# Variants of a minibinder against a bacterial DUF1599 protein

An arginine stands out on the helical binding face of this bacterial DUF1599 domain-containing protein, offering both a charged tip to pair with and a long stem to pack against. Around it lie aliphatic side chains, threonines, serines, lysines and an aspartate. The binder is a helical miniprotein of 67 residues.

Target sequence: MDKIHEHYKMCKNLNDLYKSKNHDYGDSFGETFKKLGVISAVTRITDKVNRLQSLATKEQLVNDESIKDTLMDLANYSIMTLIELEGEKEHED

Starting design: SLPIPQRLRAIADDLAEKLVSGADRLDIFRVLMNTGLTDPELDQLLEEVGAAVDEVKARRARAAGLQ

In silico complex, binder last:
Amino acid sequence: MDKIHEHYKMCKNLNDLYKSKNHDYGDSFGETFKKLGVISAVTRITDKVNRLQSLATKEQLVNDESIKDTLMDLANYSIMTLIELEGEKEHED
Amino acid sequence: SLPIPQRLRAIADDLAEKLVSGADRLDIFRVLMNTGLTDPELDQLLEEVGAAVDEVKARRARAAGLQ
Repeated sequence: MDKIHEHYKMCKNLNDLYKSKNHDYGDSFGETFKKLGVISAVTRITDKVNRLQSLATKEQLVNDESIKDTLMDLANYSIMTLIELEGEKEHED
Repeated sequence: SLPIPQRLRAIADDLAEKLVSGADRLDIFRVLMNTGLTDPELDQLLEEVGAAVDEVKARRARAAGLQ
């Protein structure tokens, strides 16, 4: 297995999920980030980490799909935070 | 305890005053993480905090402009 290539494929899956949600709901994440700063993004990230912690301390037979879904959301929140941070850098000058 | 909509408004007003005053970022974060809200309710709270911040800033700008 080529893990560099698999990493790239997973990034594409994350982008597809992001596109789907952004079309349906708009950019609430970005709007709240502009008003509240990074703390709004960290709050959402921490909520997903807390959910992963809960799922990981239960029997694994319960729901691997819930863990995967939560990881996908966490990863996209992290990427979305990076996007907003780059936007701030461009406007500070 | 208060119904969810009233709880969100109360939390949002408190956090907005703190954010605009620039006080205690760790206290703000601890408030956000200790709400016990569902994912949709947390999203709603963050939006209401944003709107409340706008209201606090507008109120303070009006007071300053009257000077």

Every complex described here is a computed model, and every effect on binding is a prediction rather than a measurement. Each variant is made from, and compared with, the working design, meaning the best one so far.

At the start, binder helix 2 lays Ile28, Phe29 and Met33 across a patch formed by target Ile39, Val42, Thr43 and Thr46. Binder helix 3 contributes the nonpolar Leu42, Leu46 and Val49. Its Asp39, Asp43 and Asp54 form salt bridges with target Lys48, Arg44 and Lys35, respectively, and its Glu47 hydrogen-bonds to target Ser28.

## The nonpolar middle of helices 2 and 3

F29I+L42A is predicted to weaken binding. In the starting design, binder Phe29 covers target Ile39, Val42 and Thr46, while binder Leu42 rests against target Thr43 and Asp47. Both replacements are smaller, so lost packing is a plausible cause. The variant has no reliable modelled placement, however, and this pair alone cannot show which mutation matters. The starting design remains the working design.

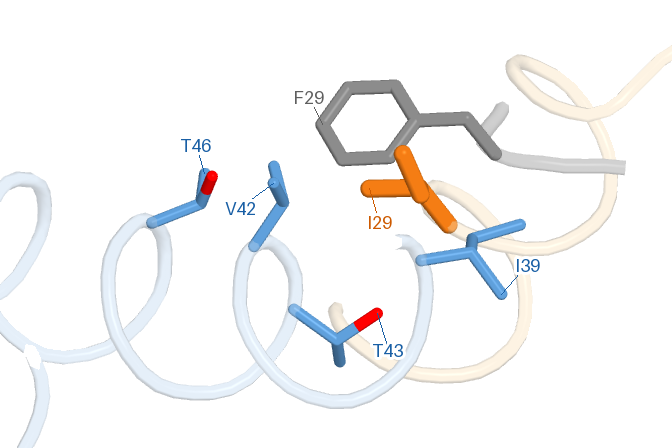
F29I is shown with target Ile39, Val42, Thr43 and Thr46, the old side chain in gray, the new one in orange and the target's residues in blue. Each close-up shows one of several predicted models, with close polar atoms joined by dashes; a bond that most other predictions lack is treated as absent in the text.

M33L+L46D is predicted to diminish binding sharply and is dropped. Binder Met33 ordinarily lies on target Thr43 and Thr46, and binder Leu46 sits among target Leu36, Ser40 and Arg44. An aspartate might seem a good partner for that arginine, but burying a carboxylate where a leucine fits is probably costly. The new complex is too uncertain to read contacts from, and M33L may share the blame.

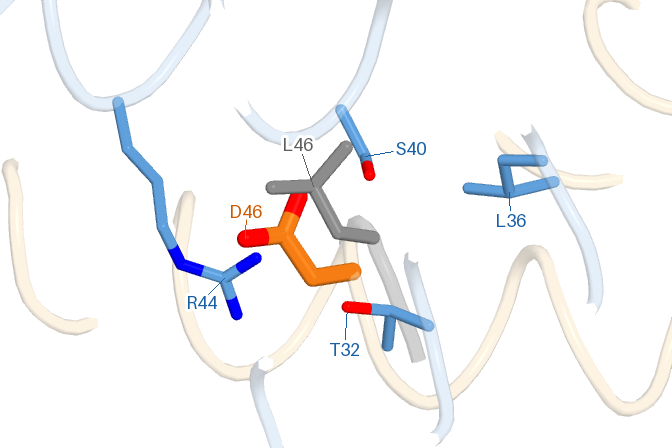
L46D is laid onto the earlier design's pose, among target Thr32, Leu36, Ser40 and Arg44.

## Helix 3 beside target Lys35 and Leu36

A51D+D54M is predicted to boost binding. Binder Ala51 has no consistent partner, whereas the new Asp51 forms a salt bridge with target Lys35. Binder Met54 gives up the bridge that Asp54 made to this lysine but still lies against it. The pair seems to divide the work, with one residue meeting the charged tip and the other the hydrocarbon stem, though neither can be credited alone.

Elsewhere, binder Phe29 gains contact with target Thr43 and binder Met33 with target Asp47, while binder Asp39 comes near the similarly charged target Asp73. Both mutations enter the working design.

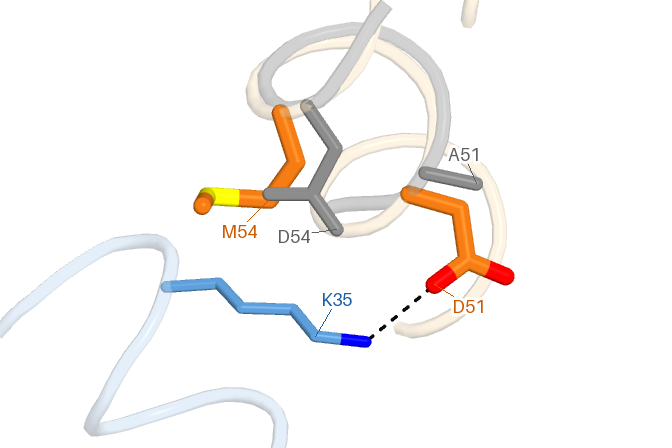
D54M and A51D are shown beside target Lys35.

With I28V+V53M, binding is predicted to weaken, and neither mutation is kept. Binder Val28, on helix 2, settles against target Ile39, which Ile28 only grazes in the working design. Binder Met53 touches target Leu36 as Val53 does, but the neighbouring Met54 loses contact with target Lys35. The longer side chain at 53 may disturb this end of helix 3, although the variant does not separate the two mutations.

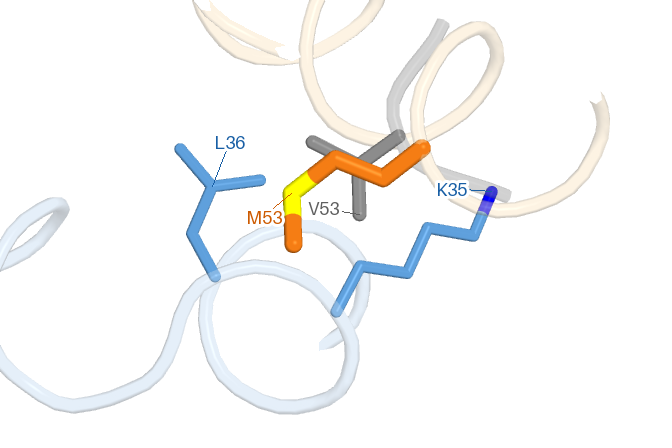
V53M is shown with target Lys35 and Leu36.

## Helix 3 across target Ser40, Thr43 and Arg44

L46F+G50N is predicted to weaken binding greatly. In the working design, binder Leu46 fits against target Ser40, Thr43 and Arg44, and binder Gly50, a turn along the helix, just brushes target Lys35 and Leu36. Both mutations add bulk where the helices approach each other, so crowding is a reasonable guess. No dependable pose is available to check it, and the pair is set aside.

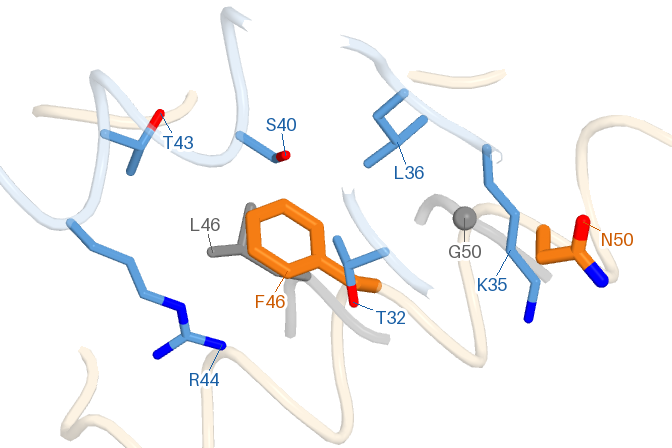
L46F and G50N appear with target Thr32, Lys35, Leu36, Ser40, Thr43 and Arg44.

L46T on its own is predicted to diminish binding severely. Threonine is shorter than leucine, more polar and less favourable in a helix, and it probably cannot fill the space between target Ser40, Thr43 and Arg44. Its actual contacts are unknown because the binder cannot be placed with confidence. This single mutation does isolate binder Leu46 as important to the prediction, and the leucine stays.

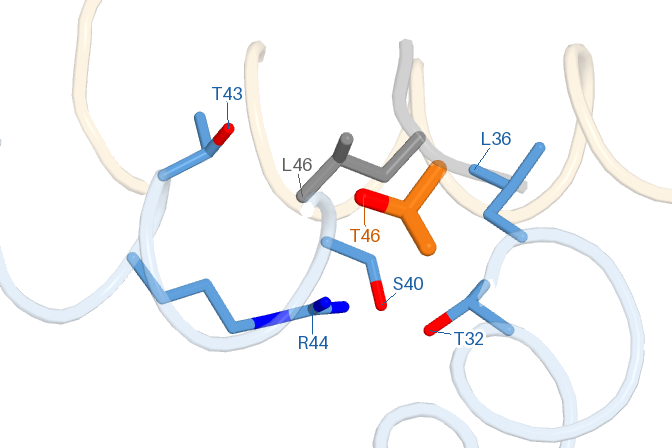
L46T is laid onto the earlier design's pose, with target Thr32, Leu36, Ser40, Thr43 and Arg44.

L42A, now tried alone, is predicted to leave binding about the same. Binder Leu42 contacts target Thr43 and Asp47, whereas Ala42 meets target Arg44. Binder Asp39 also gains a salt bridge to Arg44 and escapes its close approach to target Asp47, while binder Glu47 loses contact with target Thr32. These changes may offset one another. The result points to F29I as the likelier cause of the loss with F29I+L42A, although the background now differs. Leu42 is retained.

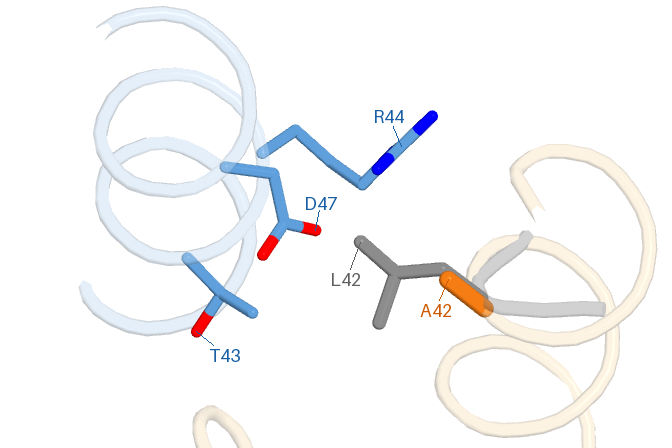
L42A is shown with target Thr43, Arg44 and Asp47.

## Binder position 53 and target Leu36

For V53A, the prediction is diminished binding. Binder Val53 leans on target Leu36, and alanine makes no lasting contact with the target. Alanine is generally the better helix former, so the loss more likely reflects the missing nonpolar contact than a less stable helix. The working design is unchanged.

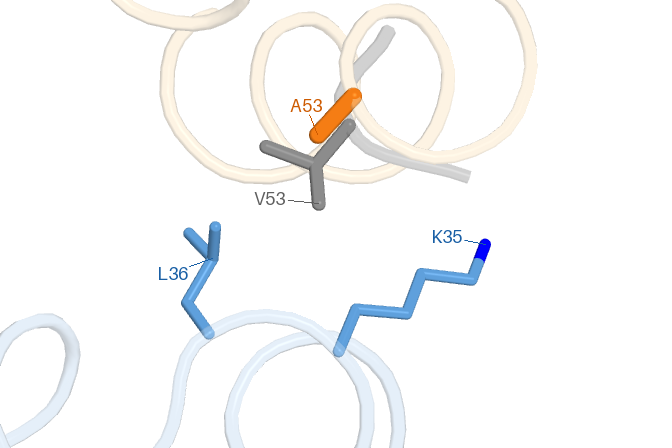
V53A is shown next to target Lys35 and Leu36.

V53S is also predicted to weaken binding. Binder Ser53 only skims target Leu36, and its hydroxyl is a poor match for a leucine side chain. Taken with the alanine variant, and more tentatively with the paired methionine variant, this suggests that the position suits a compact hydrophobic residue just large enough to reach. Val53 stays.

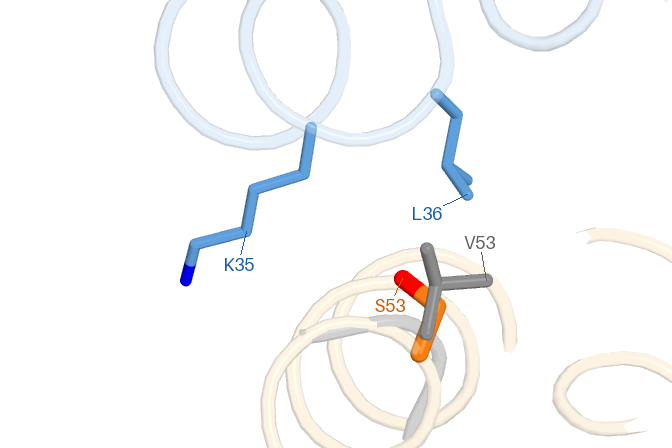
V53S is shown next to target Lys35 and Leu36.

## Helix 2 over target Ile39 and Thr43

F29K is predicted to diminish binding and is not kept. The ring of binder Phe29 spans target Val42, Thr43 and Thr46 in the working design, but the lysine finds no stable partner. Binder Met33 also comes away from target Thr43 and Asp47. A flexible, charged side chain seems ill suited to this patch of methyl groups, and the ring may help hold the next turn of helix 2 in place.

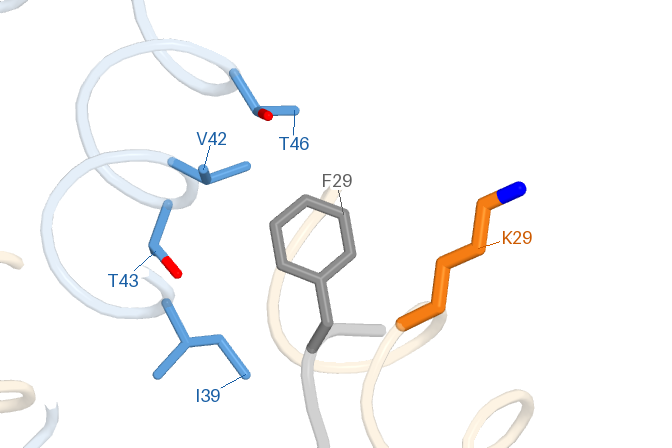
F29K is drawn with target Ile39, Val42, Thr43 and Thr46.

I28V+L32F makes no appreciable difference to predicted binding. Binder Val28 again sits more firmly on target Ile39 than Ile28 does, and binder Phe32 meets target Thr43 just as Leu32 does. Both positions appear to tolerate these nonpolar swaps, unless their effects cancel. That makes V53M the more likely source of the loss with I28V+V53M. The working design keeps Ile28 and Leu32.

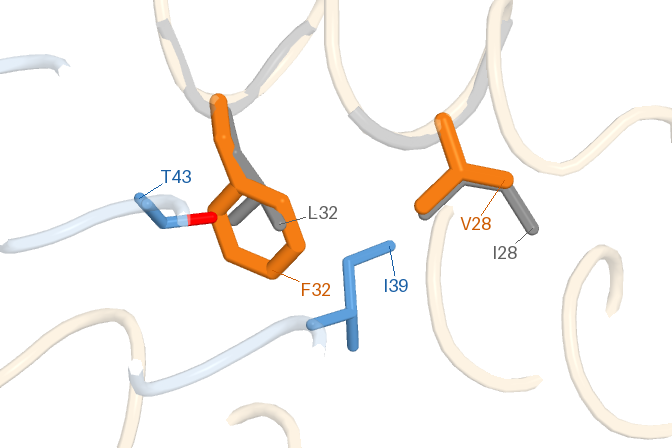
L32F and I28V are drawn with target Ile39 and Thr43.

## Helices 1 and 3 around target Lys35 and Leu36

With M54Y, binding is predicted to weaken. Binder Met54 lies along target Lys35, whereas the tyrosine holds no consistent contact with the target. A rigid ring may be unable to follow the lysine as a flexible chain can. Met54 remains.

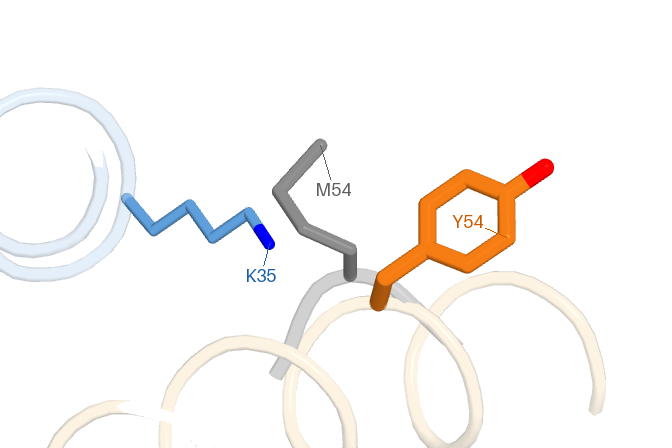
M54Y is shown beside target Lys35.

L19F is predicted to strengthen binding. From helix 1, binder Leu19 scarcely reaches target Leu36, but the larger Phe19 makes full contact. The ring probably closes a gap and buries more of a leucine that binder Val49 and Val53 already approach from helix 3. Phe19 joins the working design.

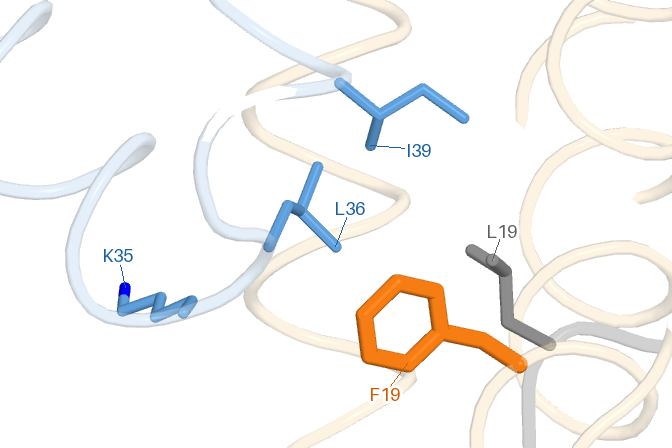
L19F is shown with target Lys35, Leu36 and Ile39.

P5E+M54E leaves predicted binding essentially level. Binder position 5, on helix 1, has no regular contact with the target as either proline or glutamate. Binder Glu54 rests against target Lys35 as methionine does, without forming a salt bridge. Elsewhere, binder Phe19 picks up target Ile39 and binder Leu46 loses target Thr43. Set beside the tyrosine variant, this suggests that staying in touch with the lysine matters more at 54 than charge does. Neither mutation is carried forward.

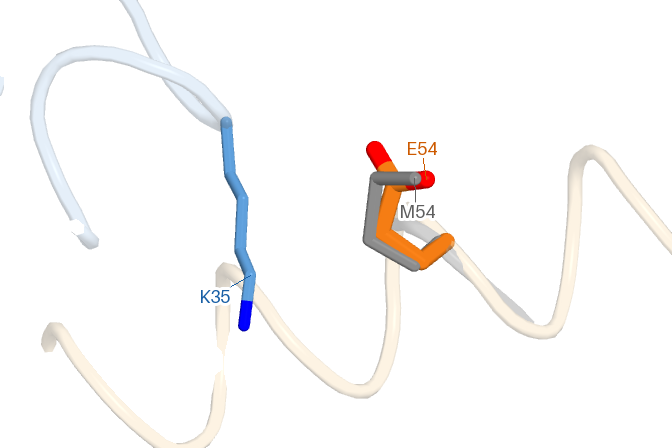
M54E is shown beside target Lys35.

V49M is predicted to boost binding, and it enters the working design. Binder residue 49 contacts target Leu36 both before and after, so the contacts alone do not explain the gain. Methionine may mould itself more closely to the leucine, and it generally suits a helix better than valine does.

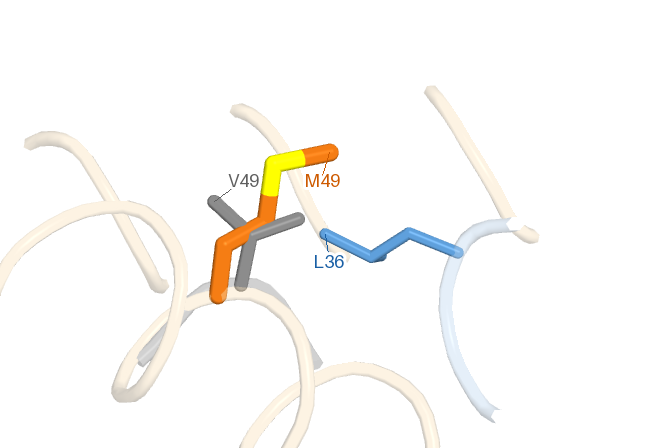
V49M is shown against target Leu36.

## The polar edges of helix 3

D39S+E47Q is predicted to strengthen binding. Binder Asp39 has a salt bridge with target Lys48 but also sits close to the negative charge of target Asp47. Ser39 gives up the bridge and hydrogen-bonds to Asp47 instead. Binder Gln47 trades the hydrogen bond between Glu47 and target Ser28 for packing against Ser28 and Thr32, while binder Phe29 loses contact with target Thr43. Relief of charge repulsion is a plausible explanation, but neither mutation is tested alone. Both are kept.

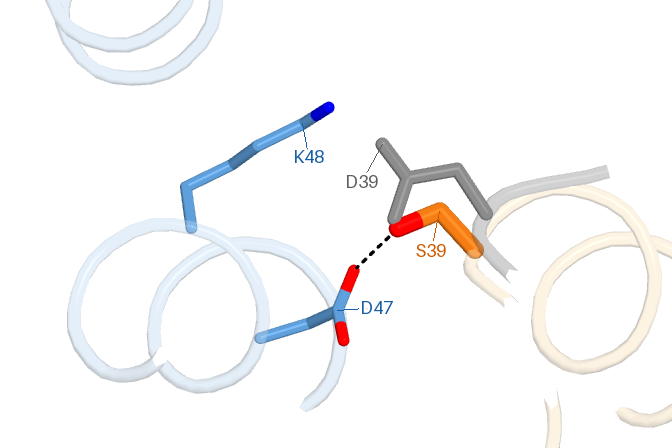
D39S is shown with target Asp47 and Lys48.

## The whole interface

The best design overall carries L19F+D39S+E47Q+V49M+A51D+D54M. It is predicted to bind far more strongly than the starting design, and its interface is modelled with confidence.

Final design: SLPIPQRLRAIADDLAEKFVSGADRLDIFRVLMNTGLTSPELDQLLQEMGDAVMEVKARRARAAGLQ

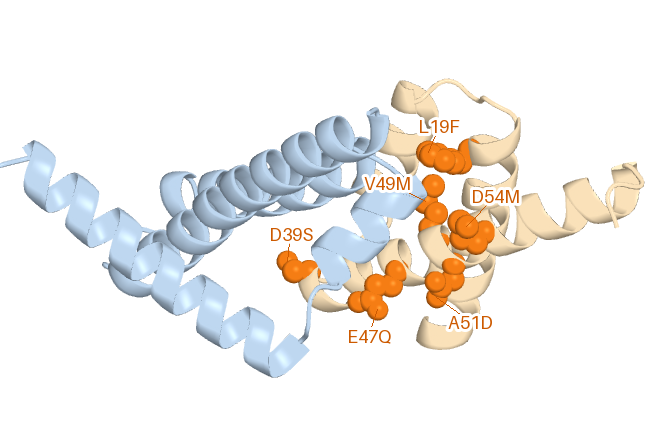
The final complex is shown with the target in pale blue, the binder in pale orange and the side chains that differ from the start as orange spheres.

The predictions favor a binder with a closely fitted nonpolar centre. That means leucine at binder position 46, against target Ser40, Thr43 and Arg44, and phenylalanine at 29, over target Ile39, Val42 and Thr46. Binder Arg25, Ile28, Leu32, Met33 and Leu42 fill out this surface, with some apparent latitude at 28, 32 and 42. Target Leu36 is best surrounded by hydrophobic binder side chains: an aromatic ring at 19, methionine at 49 and a compact valine at 53.

At the edges, the favored design meets target Lys35 with an acid at binder position 51 and a flexible chain at 54, and it keeps binder Asp43 paired with target Arg44. It places neutral polar residues at binder position 39, facing target Asp47, and at binder position 47, facing target Ser28 and Thr32.

The predictions argue most strongly against replacing binder Leu46 with a short polar residue, or enlarging 46 and 50 together. They also disfavor lysine in place of the ring at 29, a side chain at 53 too small to cover target Leu36, and a tyrosine at 54 that loses touch with target Lys35.